Tuning a nanobody against a Pseudoalteromonas XRE family regulator

The surface this binder covers is a patch of helices and adjoining loops on an XRE family transcriptional regulator from Pseudoalteromonas, where lysine and arginine mingle with polar and nonpolar side chains. The binder is a nanobody of 126 residues. Every structure here is a model, and every gain, loss or tie in binding is calculated rather than measured.

Target sequence: MKSEDFRSFLNKYRLSKQQAMHIFGFKKTTYHKYTSPKYEEEMSNSVSIICECLDHMGKGKAKRYLELKLSTHRDKSVRKLLT

Starting nanobody: QVQLVESGGGLVQAGGSLRLSCAVSGRTASDDDMGWFRQAPGKEREFVAGISWTGRTTYVADSAKGRFTISRDNAKNSVYLQMDSLKPEDTALYYCAALWNADEDDWPQAKYYYYWGQGTQVTVSS

A model of the two together, with the target as the first chain:
Amino acid sequence: MKSEDFRSFLNKYRLSKQQAMHIFGFKKTTYHKYTSPKYEEEMSNSVSIICECLDHMGKGKAKRYLELKLSTHRDKSVRKLLT
Amino acid sequence: QVQLVESGGGLVQAGGSLRLSCAVSGRTASDDDMGWFRQAPGKEREFVAGISWTGRTTYVADSAKGRFTISRDNAKNSVYLQMDSLKPEDTALYYCAALWNADEDDWPQAKYYYYWGQGTQVTVSS
């Protein structure tokens, strides 16, 4: 999985920076590295597997699971996906 | 190929106004948060203003607060900087830049921007 594919995944589920950091356990610097169009390396295998698994669930089920994972975030504005 | 093209710079007297435009091509502007930076000769590049990809959130640097307004028109793939009450210290080369899906804490940090325009010169005479 390349950074372009990761950005497409985030767009598909409309994940914000804070949501993606929470879901994937990224620090800010890792988030900016992996979303940069200048990053040419393959992403970690764990990121690829997470994205592939969510894509296999189908969009509706994946969105419900993502909101469950986001529900633990301390900032209420991060807990809900954009509609 | 992604390009950011600034326009609307020029020479203006102190107290005057200019509107800078940034046209985005090669991608949809609505995918990116956008920032305006400026650089005067011999100085570091300075953040001026940022706007979220939706246009709902803006942040203006203290040096420009109350005088400059950032806006966007995603249907035209464009971002704007309205500059009012211009001062000689606003003289600089103004750049627009793109940052993917971030927030206002990141916008002042030039290192996170990956697409930059060539700049448009603003000169404010006294």

Residues are numbered sequentially along each chain, without an antibody numbering scheme. Each variant is made from, and compared with, the best design so far, called the parent sequence. All swaps are in the binder.

Q: In the binder's CDR3 loop, Trp100 rests against the target's Arg7, Leu10 and Thr35, and Tyr114 against its Pro37 and Lys38. What happens to affinity with W100I+Y114I?

A: Predicted affinity falls, and no reliable binding arrangement emerges. Isoleucine is hydrophobic but lacks a ring's broad face. Either swap could be responsible.

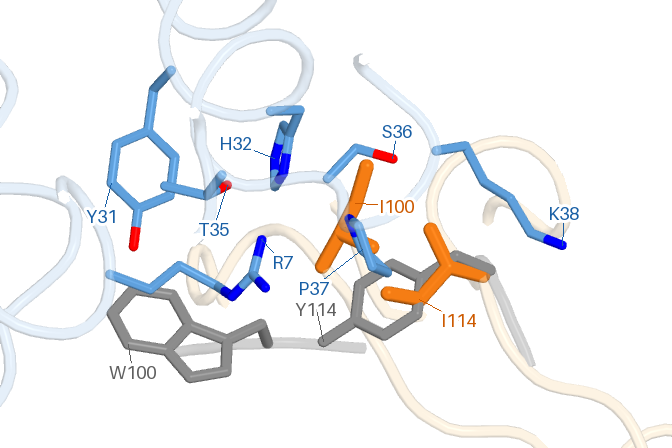
W100I+Y114I overlaid on the parent's pose near target Arg7, Thr35, Pro37 and Lys38, with old side chains gray, new ones orange and target residues blue. The close-ups each come from a single predicted structure, whose polar contacts are dashed; some don't hold up in repeat predictions, and the text doesn't count them.

Q: The binder's Asp103, in CDR3, forms a salt bridge with target Lys17. Does D103Q loosen its hold?

A: Yes, the predicted hold is reduced, and the binder's placement becomes uncertain. Glutamine can hydrogen-bond but has no charge, so the attraction to lysine probably matters.

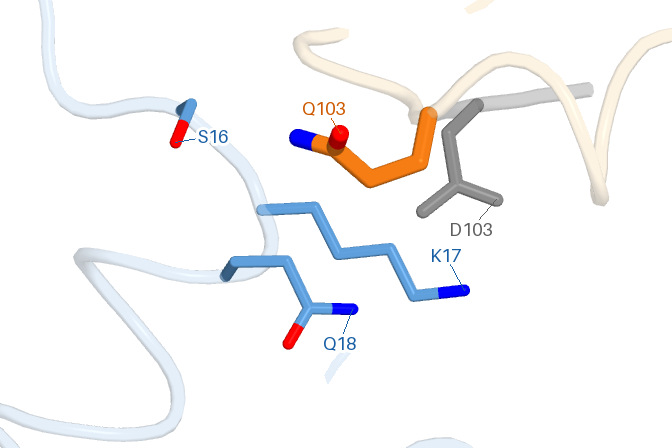
D103Q beside target Ser16, Lys17 and Gln18.

Q: How should W100N alone, replacing the ring that lies against target Arg7, Leu10 and Thr35, rank against the parent sequence?

A: Below it in predicted binding, with no dependable model of the complex. A small polar amide probably cannot cover the surface that tryptophan does.

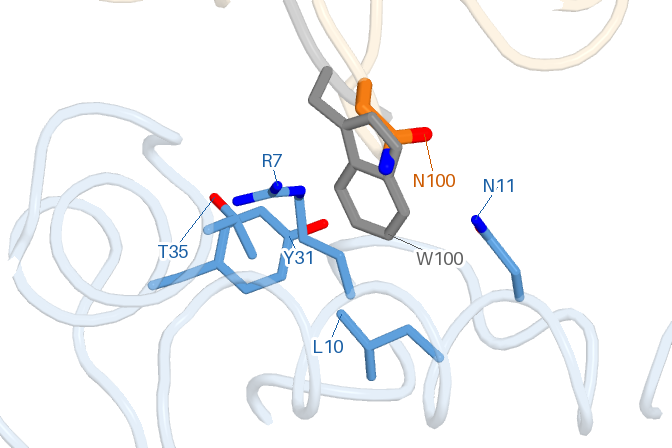
W100N with target Arg7, Leu10 and Thr35.

Q: The binder's Tyr112, also in CDR3, leans on target Lys28 and His32. What does Y112S do to affinity?

A: Computed affinity drops, and the pose is left in doubt. Serine keeps a hydroxyl but loses the ring, which likely supplies the reach and packing surface.

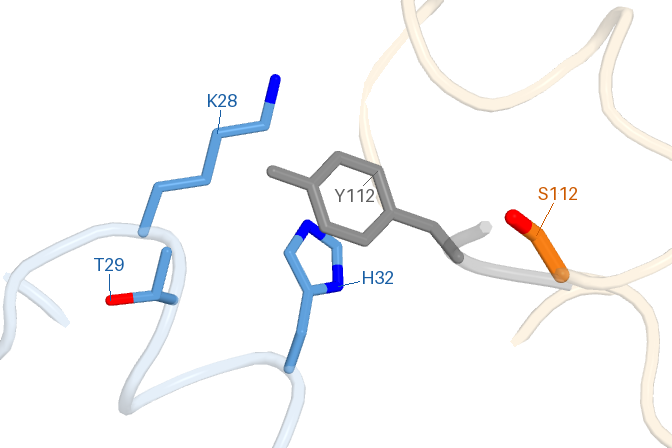
Y112S near target Lys28 and His32.

Q: In CDR3, binder Asp106 forms salt bridges with target Lys17 and Lys28, hydrogen-bonds to His32, and nestles against Lys17 and His32. Does D106Q weaken the grip?

A: Yes, the modelled grip weakens, with no trustworthy pose. A negative charge plausibly suits a spot flanked by lysines better than a neutral amide does.

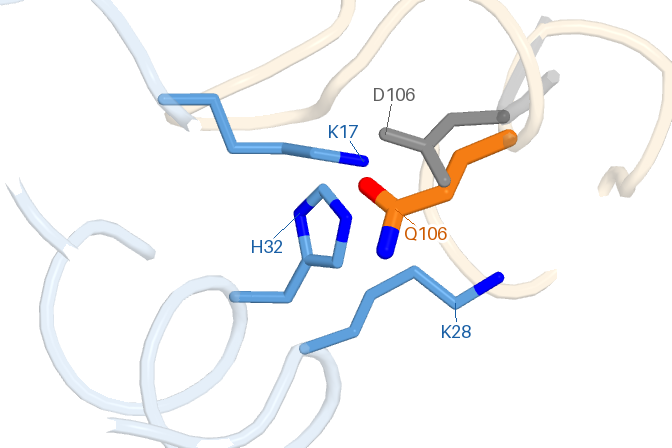
D106Q superimposed on the parent's pose, with target Lys17, Lys28 and His32.

Q: The binder's Ala102, in CDR3, only grazes target Lys17 and His32. Where should A102F rank?

A: Below the parent sequence in predicted binding, and without a convincing placement. Light contact need not mean spare room: a phenyl ring may crowd the target or distort the loop.

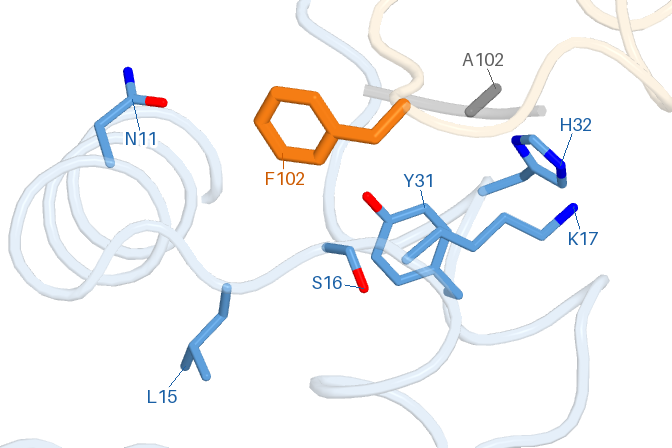
A102F near target Lys17, Tyr31 and His32.

Q: Neither Asp31 nor Met34, in the binder's CDR1, touches the target consistently. What becomes of affinity with D31Y+M34V?

A: Predicted affinity rises, and this variant becomes the parent sequence. The binder's new Tyr31 lies against target Asn11 and hydrogen-bonds to its backbone, while Val34 makes no lasting contact. In CDR3, Asp103 now packs against target Lys17, and Tyr114 gains packing and a hydrogen bond with target Ser36. Tyrosine's longer reach may help, but the swaps arrive together, so neither can take the credit.

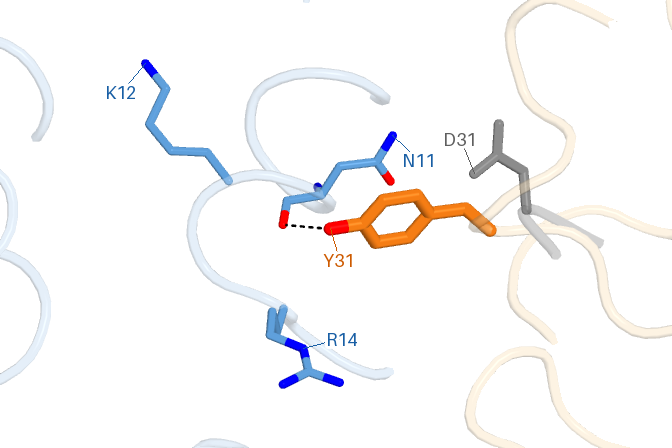
The D31Y swap beside target Asn11, Lys12 and Arg14.

Q: Binder Asn101, in CDR3, hydrogen-bonds to the backbone of target Leu15, and to target Tyr31 through both its side chain and its backbone. Does N101L reduce the hold?

A: Yes, the expected hold is weaker, and the binding arrangement is uncertain. Leucine is similar in size, but its side chain cannot hydrogen-bond, which probably leaves polar target groups without a partner.

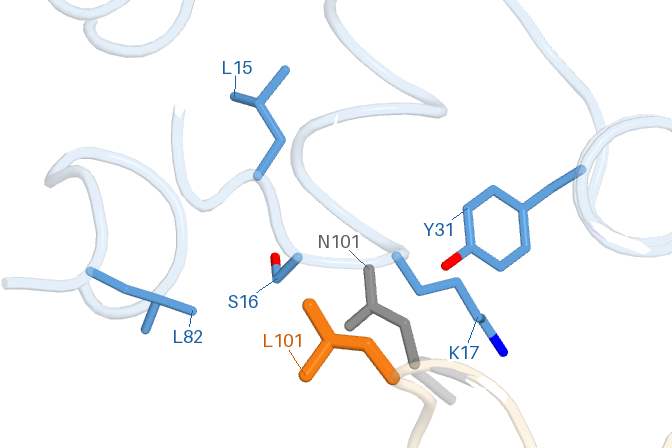
N101L with target Leu15, Lys17 and Tyr31.

Q: Binder Tyr114 hydrogen-bonds to target Ser36 and sits against Ser36, Pro37 and Lys38. How does Y114F rank?

A: About level with the parent sequence in predicted binding, so it is not adopted. Phe114 keeps the packing and loses the hydrogen bond, suggesting that the hydroxyl adds little.

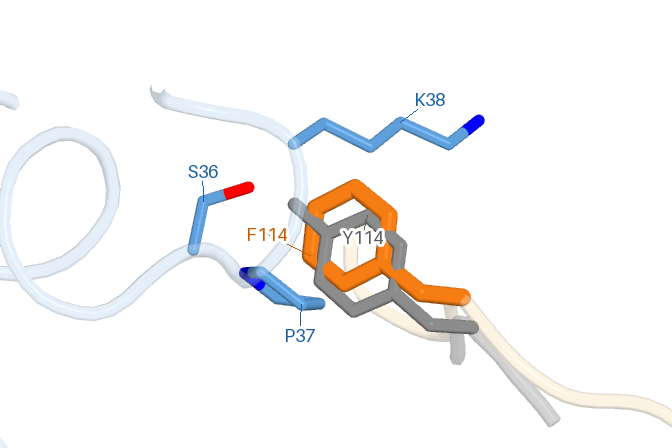
Y114F against target Ser36, Pro37 and Lys38.

Q: The binder's Arg56, in CDR2, brushes target Leu82, and its Tyr115, in CDR3, rests on target Pro37. What happens to affinity with R56N+Y115W?

A: Predicted affinity holds roughly steady, and the parent sequence stays. Asn56 has no regular target contact, and Trp115 still meets Pro37. Both positions may be peripheral, although opposing effects could cancel.

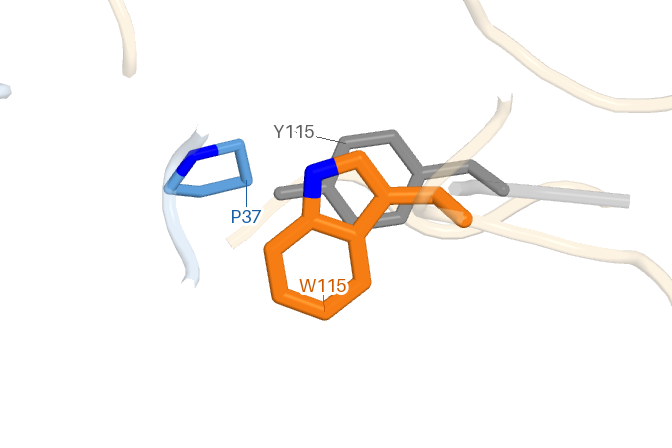
The Y115W swap next to target Pro37.

Q: Binder Tyr31 packs against target Asn11 and bonds to its backbone, while binder Trp100 covers target Arg7, Leu10 and Thr35. Does Y31S+W100T loosen the hold?

A: Yes, the predicted hold is greatly reduced, and no credible pose is found. Small hydroxyl side chains probably leave gaps where the rings were, though the loss cannot be divided between the swaps.

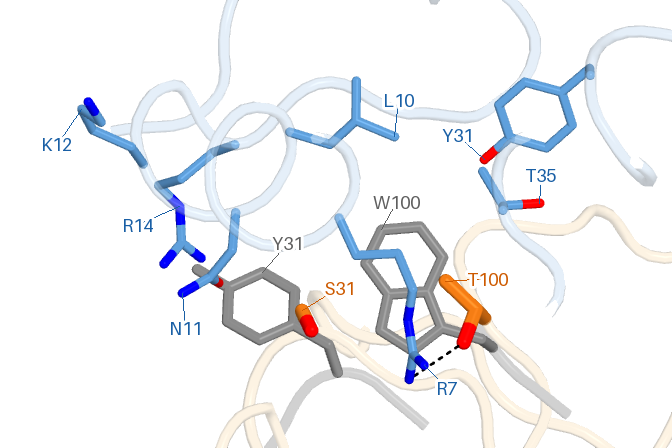
Y31S+W100T with target Arg7, Leu10, Asn11 and Thr35.

Q: Binder Trp100 still lies on target Arg7, Leu10 and Thr35. How should W100F rank against the parent sequence?

A: Far above it in predicted binding, and the swap is carried forward. Phe100 touches the same target residues, so the contacts alone do not explain the gain. Perhaps the smaller ring fits more comfortably while keeping a flat aromatic face.

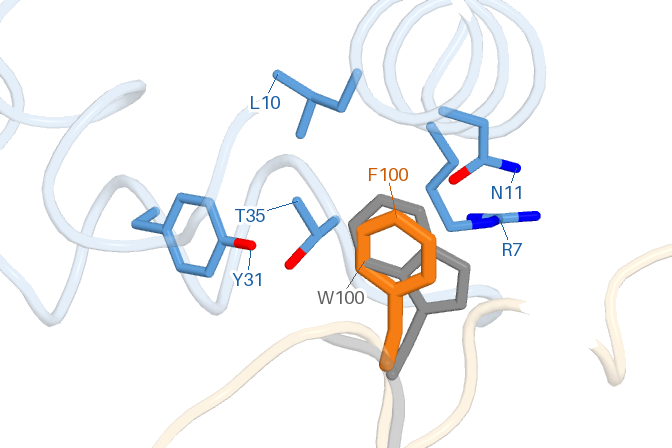
W100F among target Arg7, Leu10, Tyr31 and Thr35.

Q: Binder Phe100 meets target Arg7, Leu10 and Thr35, and binder Tyr114 lies along target Ser36, Pro37 and Lys38, hydrogen-bonding to the serine. What does F100Q+Y114E do to affinity?

A: Computed affinity falls sharply, and the pose is unreliable. Glutamate might seem a natural partner for Lys38, but any such attraction apparently cannot offset losing both rings. Each swap's share is unknown.

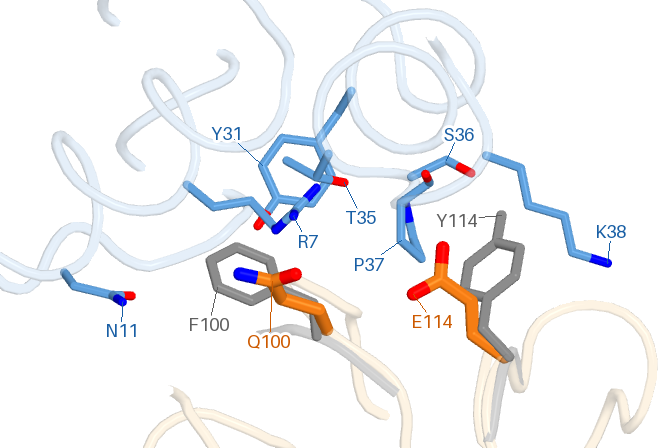
F100Q+Y114E overlaid on the parent's pose, with target Arg7, Thr35, Pro37 and Lys38.

Q: Binder Asp106 pairs with the charges of target Lys17 and Lys28, and both packs against and hydrogen-bonds to His32. Does D106P weaken the grip?

A: Yes, the modelled grip is far weaker. Pro106 makes no persistent contact, and the binder shifts. Its Asn101 loses the backbone bond to target Tyr31, its Asp103 the salt bridge to Lys17, and its Tyr112 the packing on His32. Proline removes the charge and constrains the backbone, which may explain why the damage spreads.

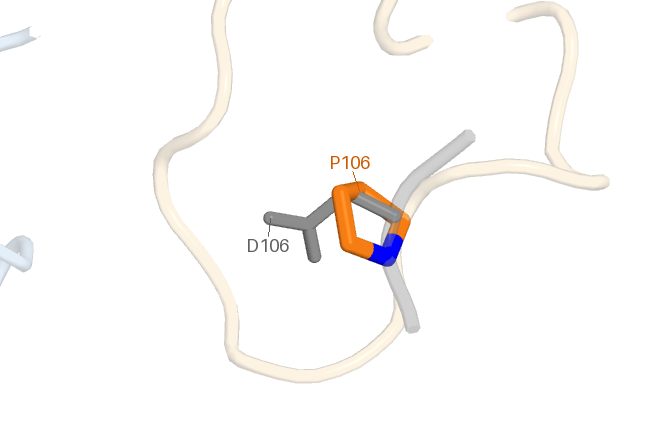
D106P with the parent laid onto the variant's pose, where no target residue is near enough to draw.

Q: With binder Asp106 engaging target Lys17, Lys28 and His32, where does D106Q rank when made in the current parent sequence?

A: Far below it in predicted binding. Gln106 hydrogen-bonds to Lys17 and His32 and still packs on His32, but forms no salt bridge. Binder Asp105 picks up a salt bridge to Lys28, while binder Tyr114 loses touch with target Lys38. Neutral hydrogen bonds seem a poor substitute for charge at position 106.

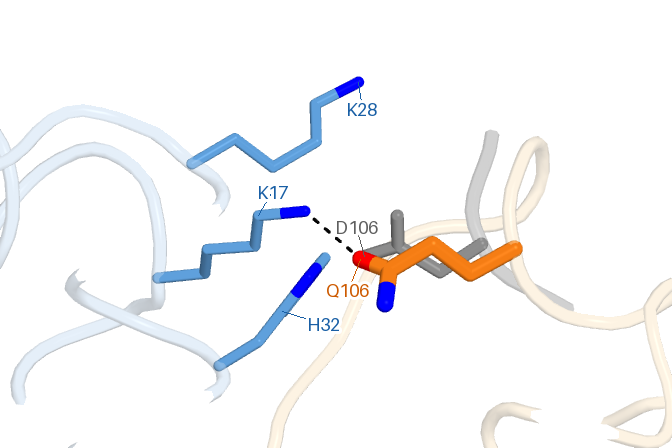
D106Q with target Lys17, Lys28 and His32.

Q: What happens to affinity when F100L replaces the binder's ring against target Arg7, Leu10 and Thr35?

A: Predicted affinity drops steeply, with no dependable placement. Leucine is hydrophobic but branched rather than flat, so greasiness alone appears insufficient.

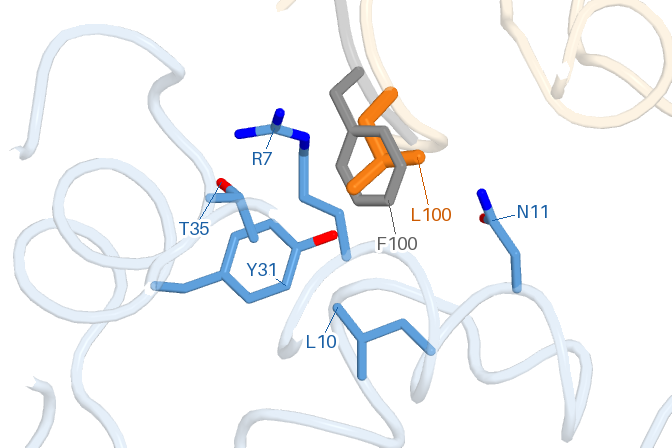
F100L near target Arg7, Leu10 and Thr35.

Q: Does F100M, which exchanges that same ring on target Arg7, Leu10 and Thr35 for a flexible chain, reduce the hold?

A: Yes, the expected hold is much weaker, and the pose is again uncertain. Methionine can adapt to many pockets, so the result suggests that this one prefers a rigid aromatic face.

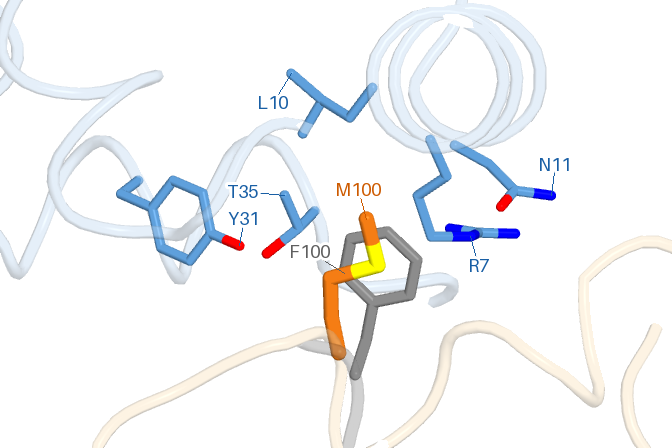
F100M near target Arg7, Leu10 and Thr35.

Q: Binder Asn101 hydrogen-bonds to target Tyr31 and the backbone of target Leu15. How should N101R rank?

A: Above the parent sequence in predicted binding, and it becomes the new parent. Arg101 hydrogen-bonds to the backbones of target Leu10 and Leu15 and to Asn11, packs along Leu10 and Asn11, and keeps its own backbone bond to target Tyr31. Binder Phe100 now touches that tyrosine, and binder Asp103 bonds to target Gln18, although binder Asp106 loses its salt bridge to Lys28. Arginine's length and hydrogen-bond donors probably let it reach backbone oxygens, even on a surface rich in positive charge.

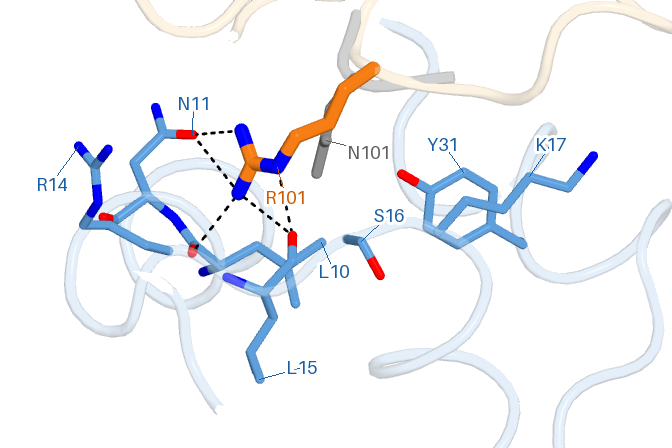
N101R with target Leu10, Asn11, Leu15 and Tyr31.

Q: Binder Arg101 reaches target Leu10, Asn11 and Leu15, and its backbone bonds to target Tyr31. What becomes of affinity with R101L?

A: Predicted affinity falls a long way, so arginine stays. Leu101 retains only the backbone bond. Binder Phe100 trades contact with target Tyr31 for Asn11, binder Asp106 regains Lys28, and binder Tyr115 settles on target Pro37. None of this compensates, which again points to a need for side-chain hydrogen bonds at position 101.

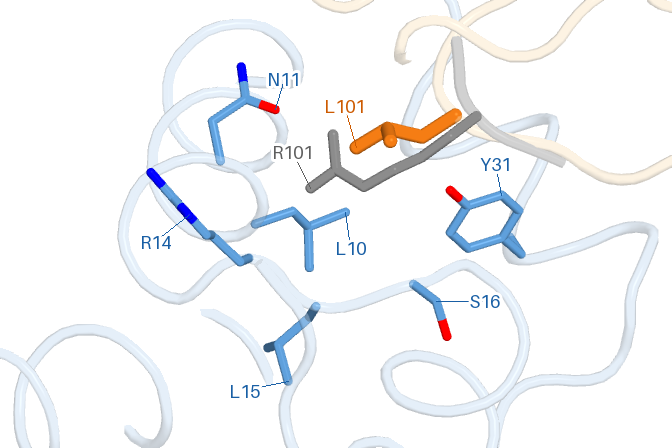
R101L with target Leu10, Asn11, Leu15 and Tyr31.

The best design overall carries D31Y+M34V+W100F+N101R. Its predicted binding is far better than the starting nanobody's, and its interface is modelled with moderate confidence.

Final nanobody: QVQLVESGGGLVQAGGSLRLSCAVSGRTASYDDVGWFRQAPGKEREFVAGISWTGRTTYVADSAKGRFTISRDNAKNSVYLQMDSLKPEDTALYYCAALFRADEDDWPQAKYYYYWGQGTQVTVSS

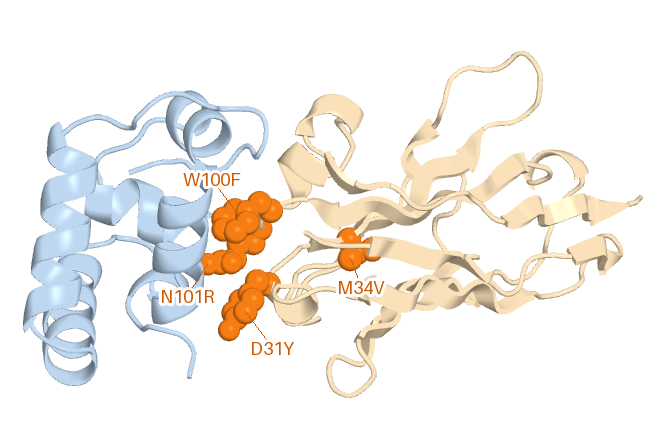
The whole final complex, with the target pale blue, the binder pale orange and the side chains that differ from the start as orange spheres.

What, then, does this target want? The predictions favor a binder whose CDR3 carries the interface. Position 100 does best with a compact aromatic ring against target Arg7, Leu10, Tyr31 and Thr35: phenylalanine outranks tryptophan, while leucine, methionine and asparagine fare poorly. Position 101 favors a long hydrogen-bond donor, arginine, reaching target Asn11 and the backbones of Leu10 and Leu15. Aspartates are preferred at 103 and 106, both paired with target Lys17, whereas the salt bridge to Lys28 appears dispensable.

Around that core, the models favor keeping the binder's Tyr112 on target His32 and a ring at 114, tyrosine or phenylalanine, along target Ser36, Pro37 and Lys38. Binder Tyr31 against target Asn11 is favored as a pair with Val34. Binder Trp53, in CDR2, rests on target Arg14 and Leu82 but remains untested, and positions 56 and 115 look tolerant of the swaps tried. The predictions argue against a nonaromatic residue at 100, a purely hydrophobic one at 101, bulk at 102, a small side chain at 112, and neutralizing the aspartate at 103 or 106, whether with glutamine or, at 106, proline.